Biochemist: The surface this binder covers is a run of strands and loops on an FHA domain-containing protein from a Gammaproteobacteria bacterium. The binder is a helical minibinder of 78 residues.

Target: MPKLVLVFEDVAVKEYALARQELLIGRLPEAAISLDDATVSSRHAILESEVARDHSQTFYIRDLSSRNGTYMDGRRILRKPLHHGDEFRIGWSTFRFLASDGRVLQV

Starting binder: PSALHLALLSAVNQGVRFTEALVERVVGKMTLERQEDFYRRLRRMIARGEAEPYPARVRRTLRMYPRALARALARAAQ

Co-folded model of the target and the binder:
Amino acid sequence: MPKLVLVFEDVAVKEYALARQELLIGRLPEAAISLDDATVSSRHAILESEVARDHSQTFYIRDLSSRNGTYMDGRRILRKPLHHGDEFRIGWSTFRFLASDGRVLQV
Amino acid sequence: PSALHLALLSAVNQGVRFTEALVERVVGKMTLERQEDFYRRLRRMIARGEAEPYPARVRRTLRMYPRALARALARAAQ
Repeated sequence: MPKLVLVFEDVAVKEYALARQELLIGRLPEAAISLDDATVSSRHAILESEVARDHSQTFYIRDLSSRNGTYMDGRRILRKPLHHGDEFRIGWSTFRFLASDGRVLQV
Repeated sequence: PSALHLALLSAVNQGVRFTEALVERVVGKMTLERQEDFYRRLRRMIARGEAEPYPARVRRTLRMYPRALARALARAAQ
């Protein structure tokens, strides 16, 4: 199952399950990922997915015309696909996308 | 405020709990100087009520000799 992790000093410190097709990121308390960060717009960005013909799922991060922007590799973006290990920044929060693990984990 | 400080504030505001296990993972990727800066900032945030109190083990690490420990580790790495 794909997930988004909050990264602090290159360590995953919190996980967000991506169980839905669209997840709003912003300062609003009702956002799927609610950021308590004054530099973040109320509705800042959306994590959305598309399913291809081969049943593969591609996730995208899309900025919702935020005041301060959404960043990948230090560059402001509008909409970008997310591959495993890709990071993006909103305000002072850095997120890393972890695609569905092809490896089966035994518990 | 430094980049470290703002990122730490973001994590704390997101409800990240710096348990002993998490602190060990985080500081294990840091230089000793950065570890001291991290501990100093986390301690201040707890004192100001902006974060939950950290575990006793972390408090003991920050106790009387944090800089002496950092210097000893730095000397050992030469």

What is that surface like?

Structural biologist: The target's Phe8, Val11, Val13 and Trp92 offer nonpolar faces, bordered by acidic loops carrying Glu9, Asp10, Asp36 and Asp37. All structures and binding effects here are computed, and none has been measured. Each trial makes substitutions in the best binder so far, the parent sequence.

Biochemist: The first trial is Q14E. The binder's Gln14, in helix 1, rests against target Leu6 and Leu35 and hydrogen-bonds with Lys14, Tyr16 and the backbone of Ser34. Is the variant a stronger or weaker candidate?

Structural biologist: Weaker, by prediction, with no reliable placement on the target. Glutamate cannot donate hydrogen bonds as the amide does, and its charge may sit poorly between leucines.

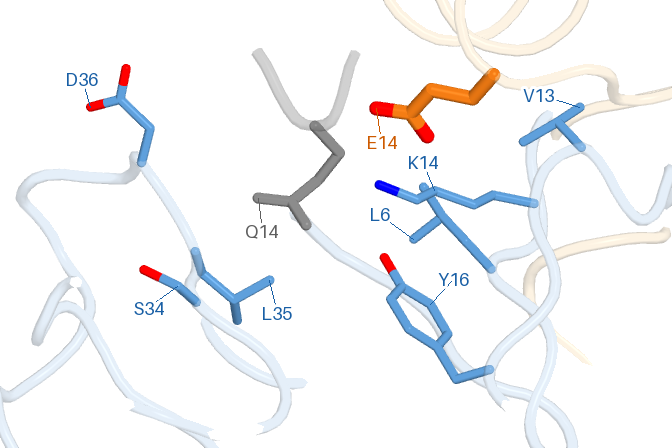
Q14E on the parent's pose near target Leu6, Tyr16 and Leu35, with the old side chain gray, the new one orange and target residues blue. In every panel, a dashed line is a polar contact in that particular model; some don't hold up in repeat predictions, and the text doesn't count them.

Biochemist: Next, Q14E comes with L9H in helix 1 and I46R in helix 3, where neither old residue touches the target consistently. Bad news for binding?

Structural biologist: Yes, predicted binding suffers and the pose is uncertain. Q14E could account for that alone.

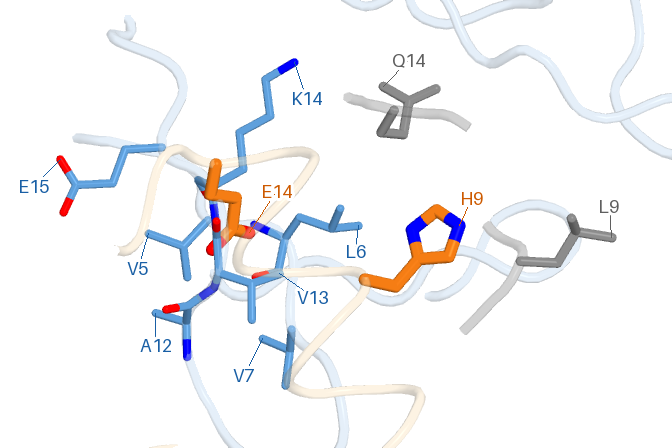
Q14E and L9H on the parent's pose, near target Leu6, Val13 and Lys14.

Biochemist: Now Q14E joins P53R in a loop and Y65F in helix 4, two more sites without stable contacts. Better, worse or a tie?

Structural biologist: Worse, as modelled. No dependable complex emerges, so these partners do not rescue Glu14 either.

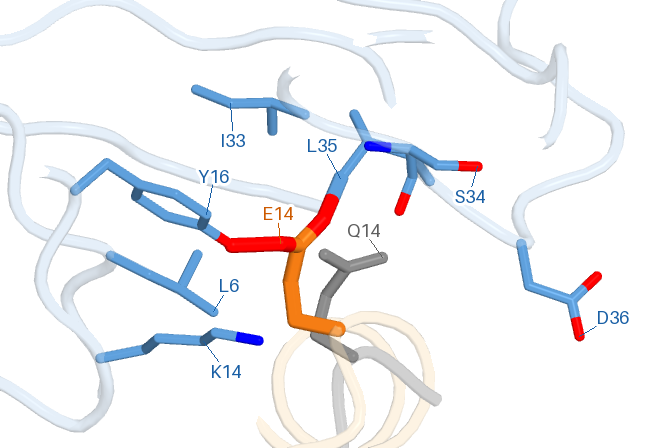
Q14E near target Lys14, Tyr16 and Ser34.

Biochemist: Take H5F, L9H and S10L, all in helix 1. Of the old residues only Ser10 engages the target, lying against Trp92 and hydrogen-bonding to its backbone and to Ser93. Stronger or weaker?

Structural biologist: Weaker, the prediction suggests, and the docking is unresolved. Leucine lacks serine's hydroxyl, but the three effects cannot be separated.

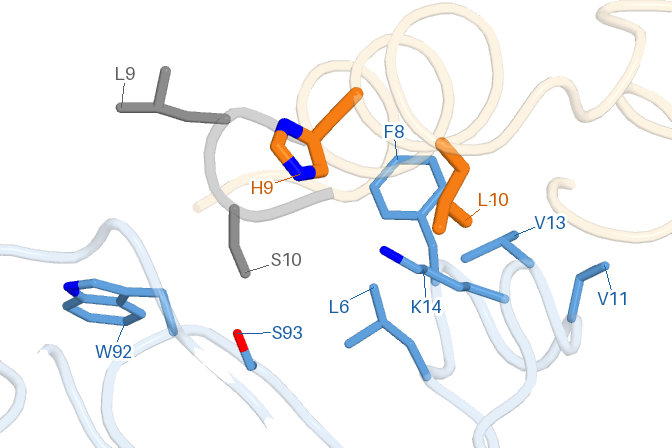
S10L and L9H on the parent's pose, near target Phe8, Trp92 and Ser93.

Biochemist: What about L8S, S10D and R34N? Besides Ser10, these replace binder Leu8, which touches target Phe8, and Arg34 in helix 3, which forms a salt bridge with target Glu9. Does binding suffer?

Structural biologist: It is predicted to, with no clear binding mode. Losing a nonpolar contact and a charge pair could each contribute.

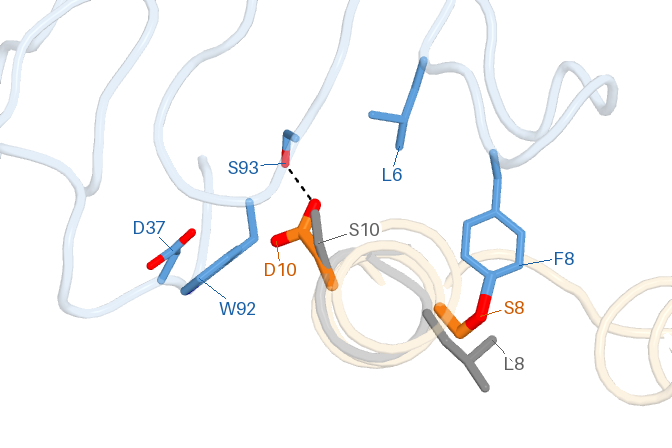
S10D and L8S near target Phe8, Trp92 and Ser93.

Biochemist: Then L6V, L8E and R34Q. The binder's Leu6 leans on target Trp92, while Leu8 and Arg34 meet Phe8 and Glu9. How would you label it?

Structural biologist: Worse, computationally, without a trustworthy pose. Valine has less reach, and adding an acid while removing a base near target Glu9 may be unfavorable.

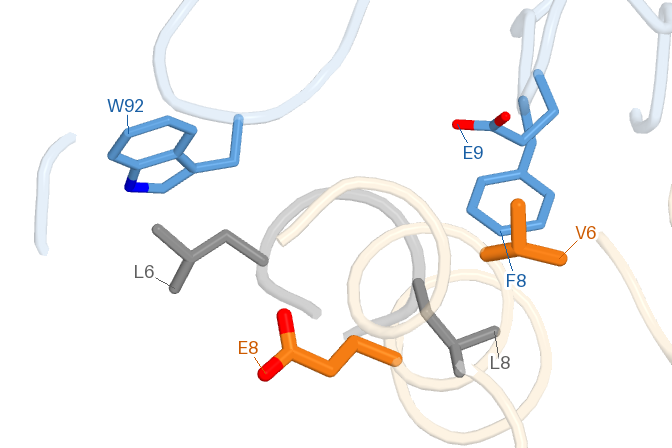
L8E and L6V on the parent's pose, near target Phe8, Glu9 and Trp92.

Biochemist: Consider F18Q in a loop, with L22I and R25V in helix 2. The old side chains cover target Phe8, Val13 and Val11, respectively. Stronger or weaker?

Structural biologist: Expected to be weaker, with its position unsettled. An aromatic contact is removed, and beta-branched isoleucine and valine suit helices less well; either might matter.

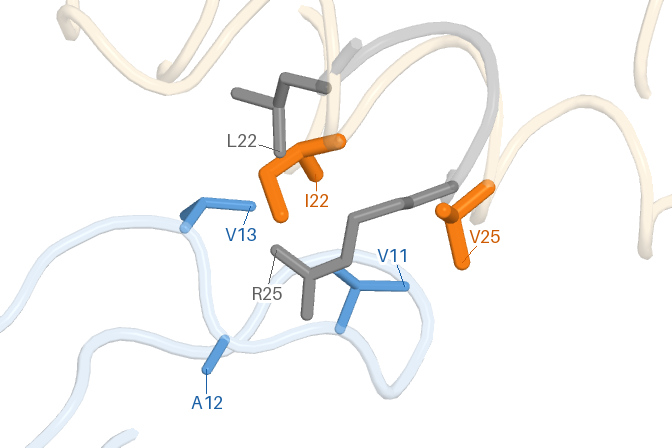
L22I and R25V on the parent's pose, near target Val11 and Val13.

Biochemist: Here is H5F alone. The binder's His5 has no regular partner on the target. Is that harmful?

Structural biologist: In the model, yes, and the pose becomes unreliable. The contacts do not explain why.

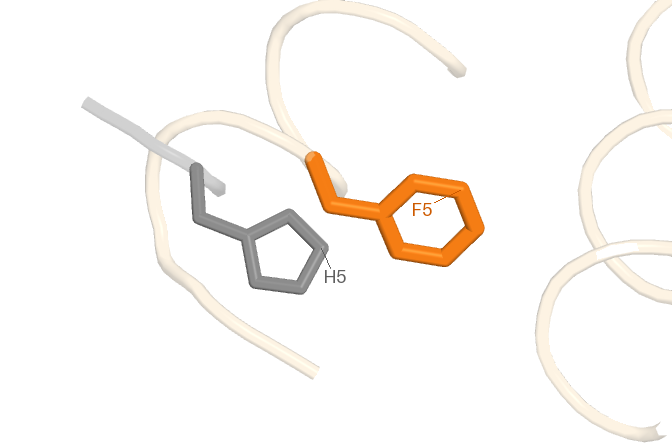
H5F, with no target residue close enough to draw.

Biochemist: Next are L4Y, L8I and R34Q. The binder's Leu4 touches target Phe8 and Glu9, the residues that Leu8 and Arg34 meet. Better, worse or level?

Structural biologist: Predicted worse, with no convincing arrangement. Reshaping two contacts while removing the salt bridge may disturb the fit around that target loop.

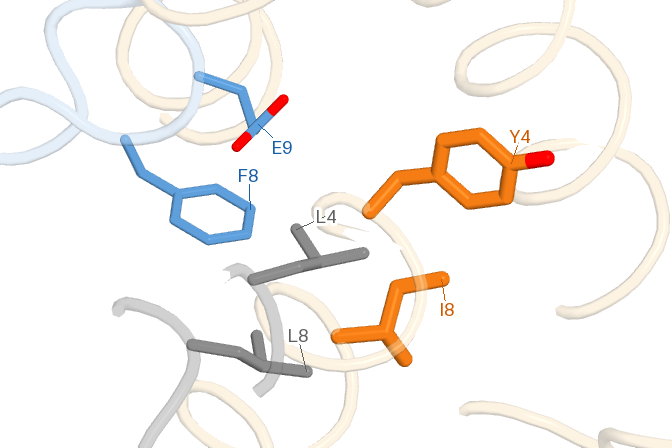
L4Y and L8I on the parent's pose, near target Phe8 and Glu9.

Biochemist: And S10L, Q14S and L22I? That alters both hydrogen-bonding sites we have discussed in helix 1, plus the leucine over target Val13. Which way does it go?

Structural biologist: Toward weaker predicted binding, with no secure pose. Serine is probably too short to reach glutamine's partners, though its effect is not isolated.

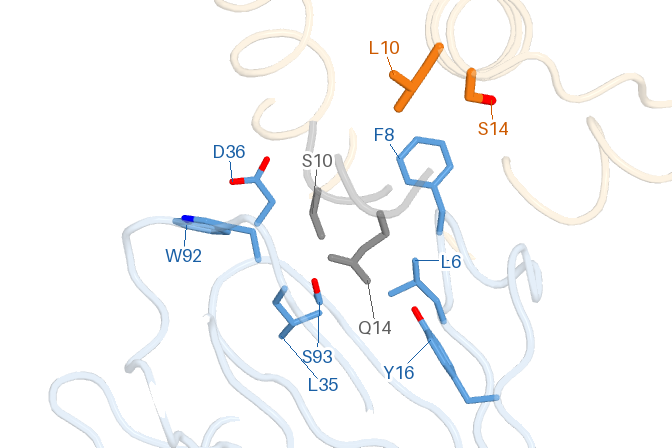
Q14S and S10L on the parent's pose, near target Tyr16, Leu35 and Trp92.

Biochemist: Now V16A, L22M and R34K. The binder's loop residue Val16 shares target Val13 with Leu22, and Arg34 pairs with Glu9. Bad news?

Structural biologist: Yes, modelled binding declines and the placement is doubtful. Nonpolar character and charge are preserved, so side-chain shape may matter too.

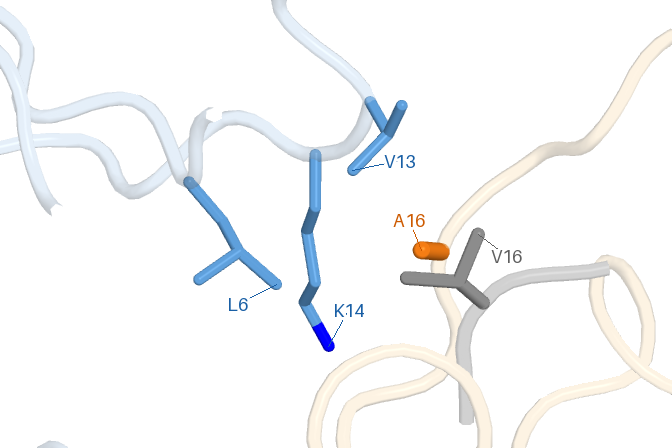
V16A near target Leu6, Val13 and Lys14.

Biochemist: Take L9H by itself, replacing a leucine with no persistent target contact. Your verdict?

Structural biologist: About a tie, by prediction. Histidine finds no lasting partner either, which may explain the indifference. The starting binder remains the parent sequence.

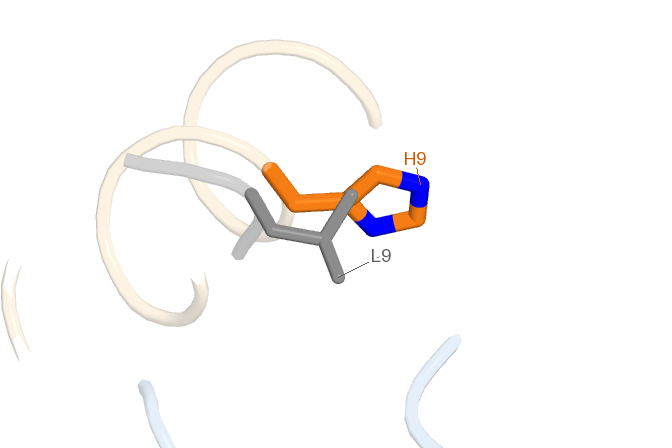
L9H, with no target residue close enough to draw.

Biochemist: Next come H5F, the loop substitution E50G, and Y65F. None of the old residues touches the target steadily. Stronger or weaker?

Structural biologist: Much stronger, the model suggests, and all three enter the parent sequence. Binder Phe65 now meets target Phe8, while Phe5 and Gly50 make no stable contacts. Binder Phe38 loses its contact with Phe8, and Lys29 its salt bridge to target Asp10. Removing tyrosine's hydroxyl may ease nonpolar packing, and glycine may relax the loop. No single substitution earns the credit, particularly as H5F alone fared worse.

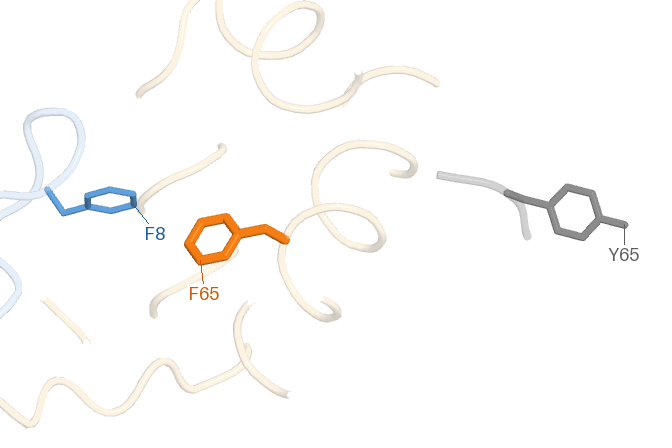
Y65F near target Phe8, with the previous binder laid onto the variant's pose.

Biochemist: On that parent, consider E36R. The binder's Glu36, in helix 3, has no consistent target contact. Does the charge reversal hurt?

Structural biologist: No, predicted binding rises, and the substitution is kept. Arg36 makes no steady contact either. A more positive binder may suit this acid-rimmed surface at a distance, but that is inference.

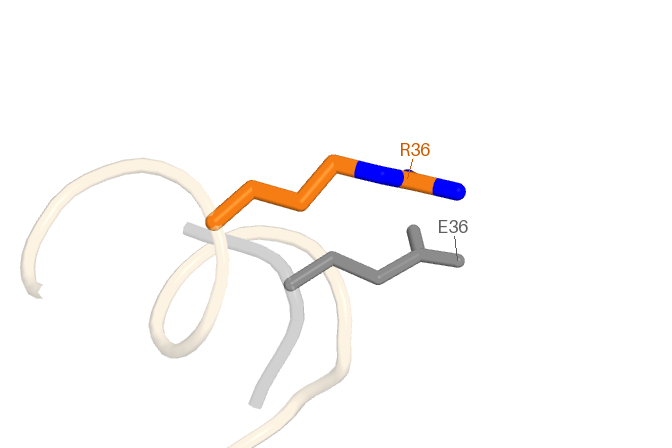
E36R, with no target residue close enough to draw.

Biochemist: Now S10L alone. In this parent, Ser10 touches target Trp92 and hydrogen-bonds to Ser93. Better, worse or a tie?

Structural biologist: Far worse, as computed, with no credible pose. With its present neighbors, leucine apparently cannot make up for the lost hydrogen bond.

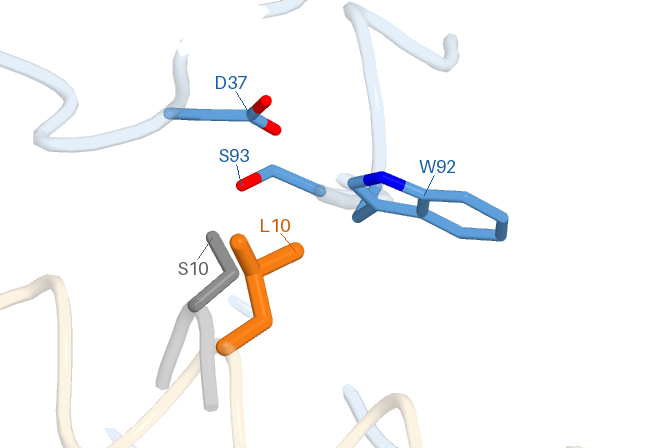
S10L near target Asp37, Trp92 and Ser93.

Biochemist: What of Q14Y? Here the binder's Gln14 nestles against target Leu6 and Leu35, and its backbone hydrogen-bonds to Lys14. Stronger or weaker?

Structural biologist: Much weaker, by prediction, and the docking is uncertain. Given the glutamate and serine variants too, this site seems to prefer a neutral amide of glutamine's size.

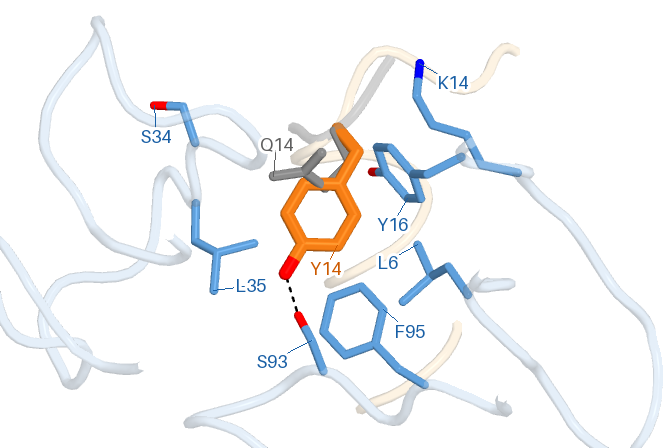
Q14Y near target Leu6, Lys14 and Leu35.

Biochemist: Then S10L with T19D and E52R. Ser10 sits by target Trp92 and Ser93, while the other two are loop positions without regular contacts. Is binding harmed?

Structural biologist: Badly, in the prediction, with no reliable complex. The loop substitutions do not offset the apparent cost of Leu10.

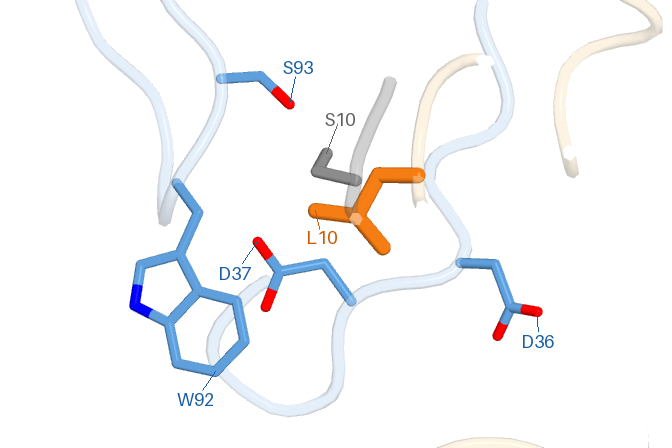
S10L near target Asp36, Asp37, Trp92 and Ser93.

Biochemist: Next, L9H, S10L and E52R. Again, Ser10 is the only old residue steadily touching the target. Your label?

Structural biologist: Better, as modelled, and all three join the parent sequence. Binder His9 lies against target Asp37 and Trp92, and Leu10 against Phe8. Binder Pro1 and Phe5 also reach Trp92, Leu6 switches from Trp92 to Phe8, and Leu4 lets go of Phe8 and Glu9.

Helix 1 seems to have reseated, with histidine taking over beside the tryptophan and leucine finding a nonpolar partner. That suggests cooperation, although Arg52, which makes no stable contact, may also contribute.

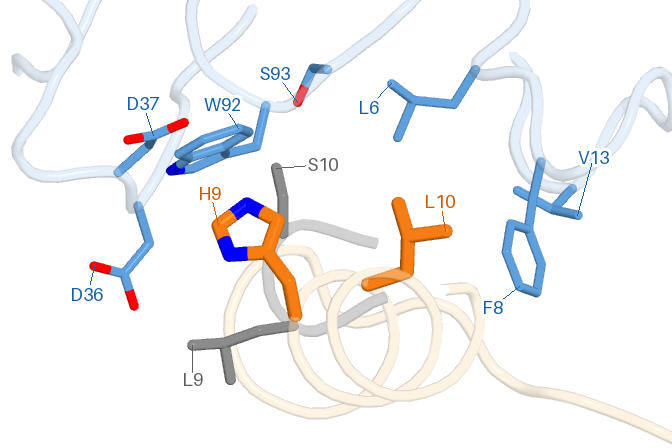
S10L and L9H near target Phe8, Asp37 and Trp92.

Biochemist: Now F18M, K29R and R34K. The binder's Phe18 touches target Phe8, Lys29 in helix 2 touches Val11, and Arg34 bridges to Glu9. Stronger or weaker?

Structural biologist: Predicted to be far weaker, with no dependable pose. Methionine lacks the flat ring, and exchanging lysine and arginine changes reach and hydrogen-bond geometry. Any of these could be responsible.

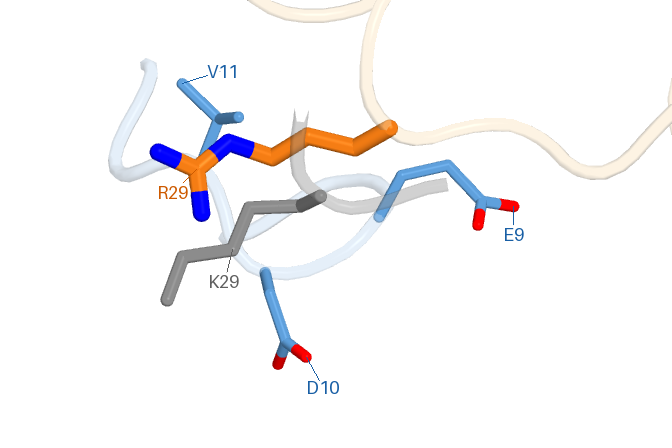
K29R near target Glu9, Asp10 and Val11.

Biochemist: Which design comes out best overall?

Structural biologist: The one carrying H5F, L9H, S10L, E36R, E50G, E52R and Y65F. Its modelled interface is confident, and it is predicted to bind far better than the starting binder.

Final binder: PSALFLALHLAVNQGVRFTEALVERVVGKMTLERQRDFYRRLRRMIARGGARPYPARVRRTLRMFPRALARALARAAQ

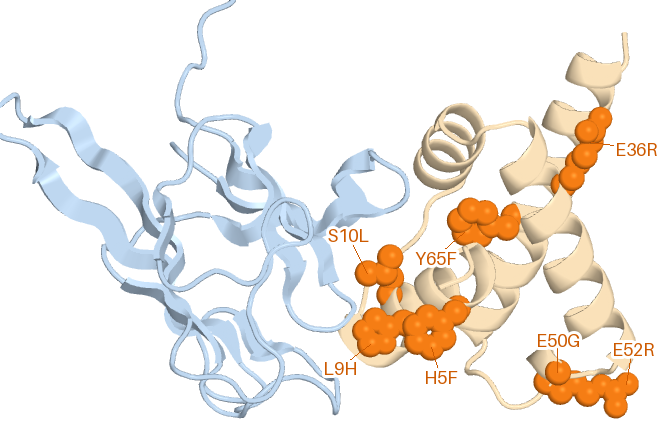
The final complex, with the target pale blue, the binder pale orange and side chains that differ from the start as orange spheres.

Biochemist: So what does this target want from a binder?

Structural biologist: The predictions favor nonpolar cover for target Phe8, supplied by binder Leu6, Ala7, Leu10, Phe18 and Val26. Phe65 no longer makes a steady contact there. Target Trp92 is met by rings, from binder Pro1, Phe5 and His9. Binder Val16 and Leu22 cover target Val13, while Arg25, Val26 and Lys29 lie against Val11.

On the polar side, they favor the amides of binder Asn13 and Gln14, both hydrogen-bonding to target Asp36, and binder Arg34 paired with Glu9. Every variant replacing Arg34 fares worse, though always alongside other substitutions. Arginine is also preferred over glutamate at binder position 36, away from direct contact.

They argue against an acid or a bulky aromatic at binder position 14, and against assuming that similar side chains are interchangeable. Avoid introducing Phe5 or Leu10 alone, since each appears in an improved design only with particular partners.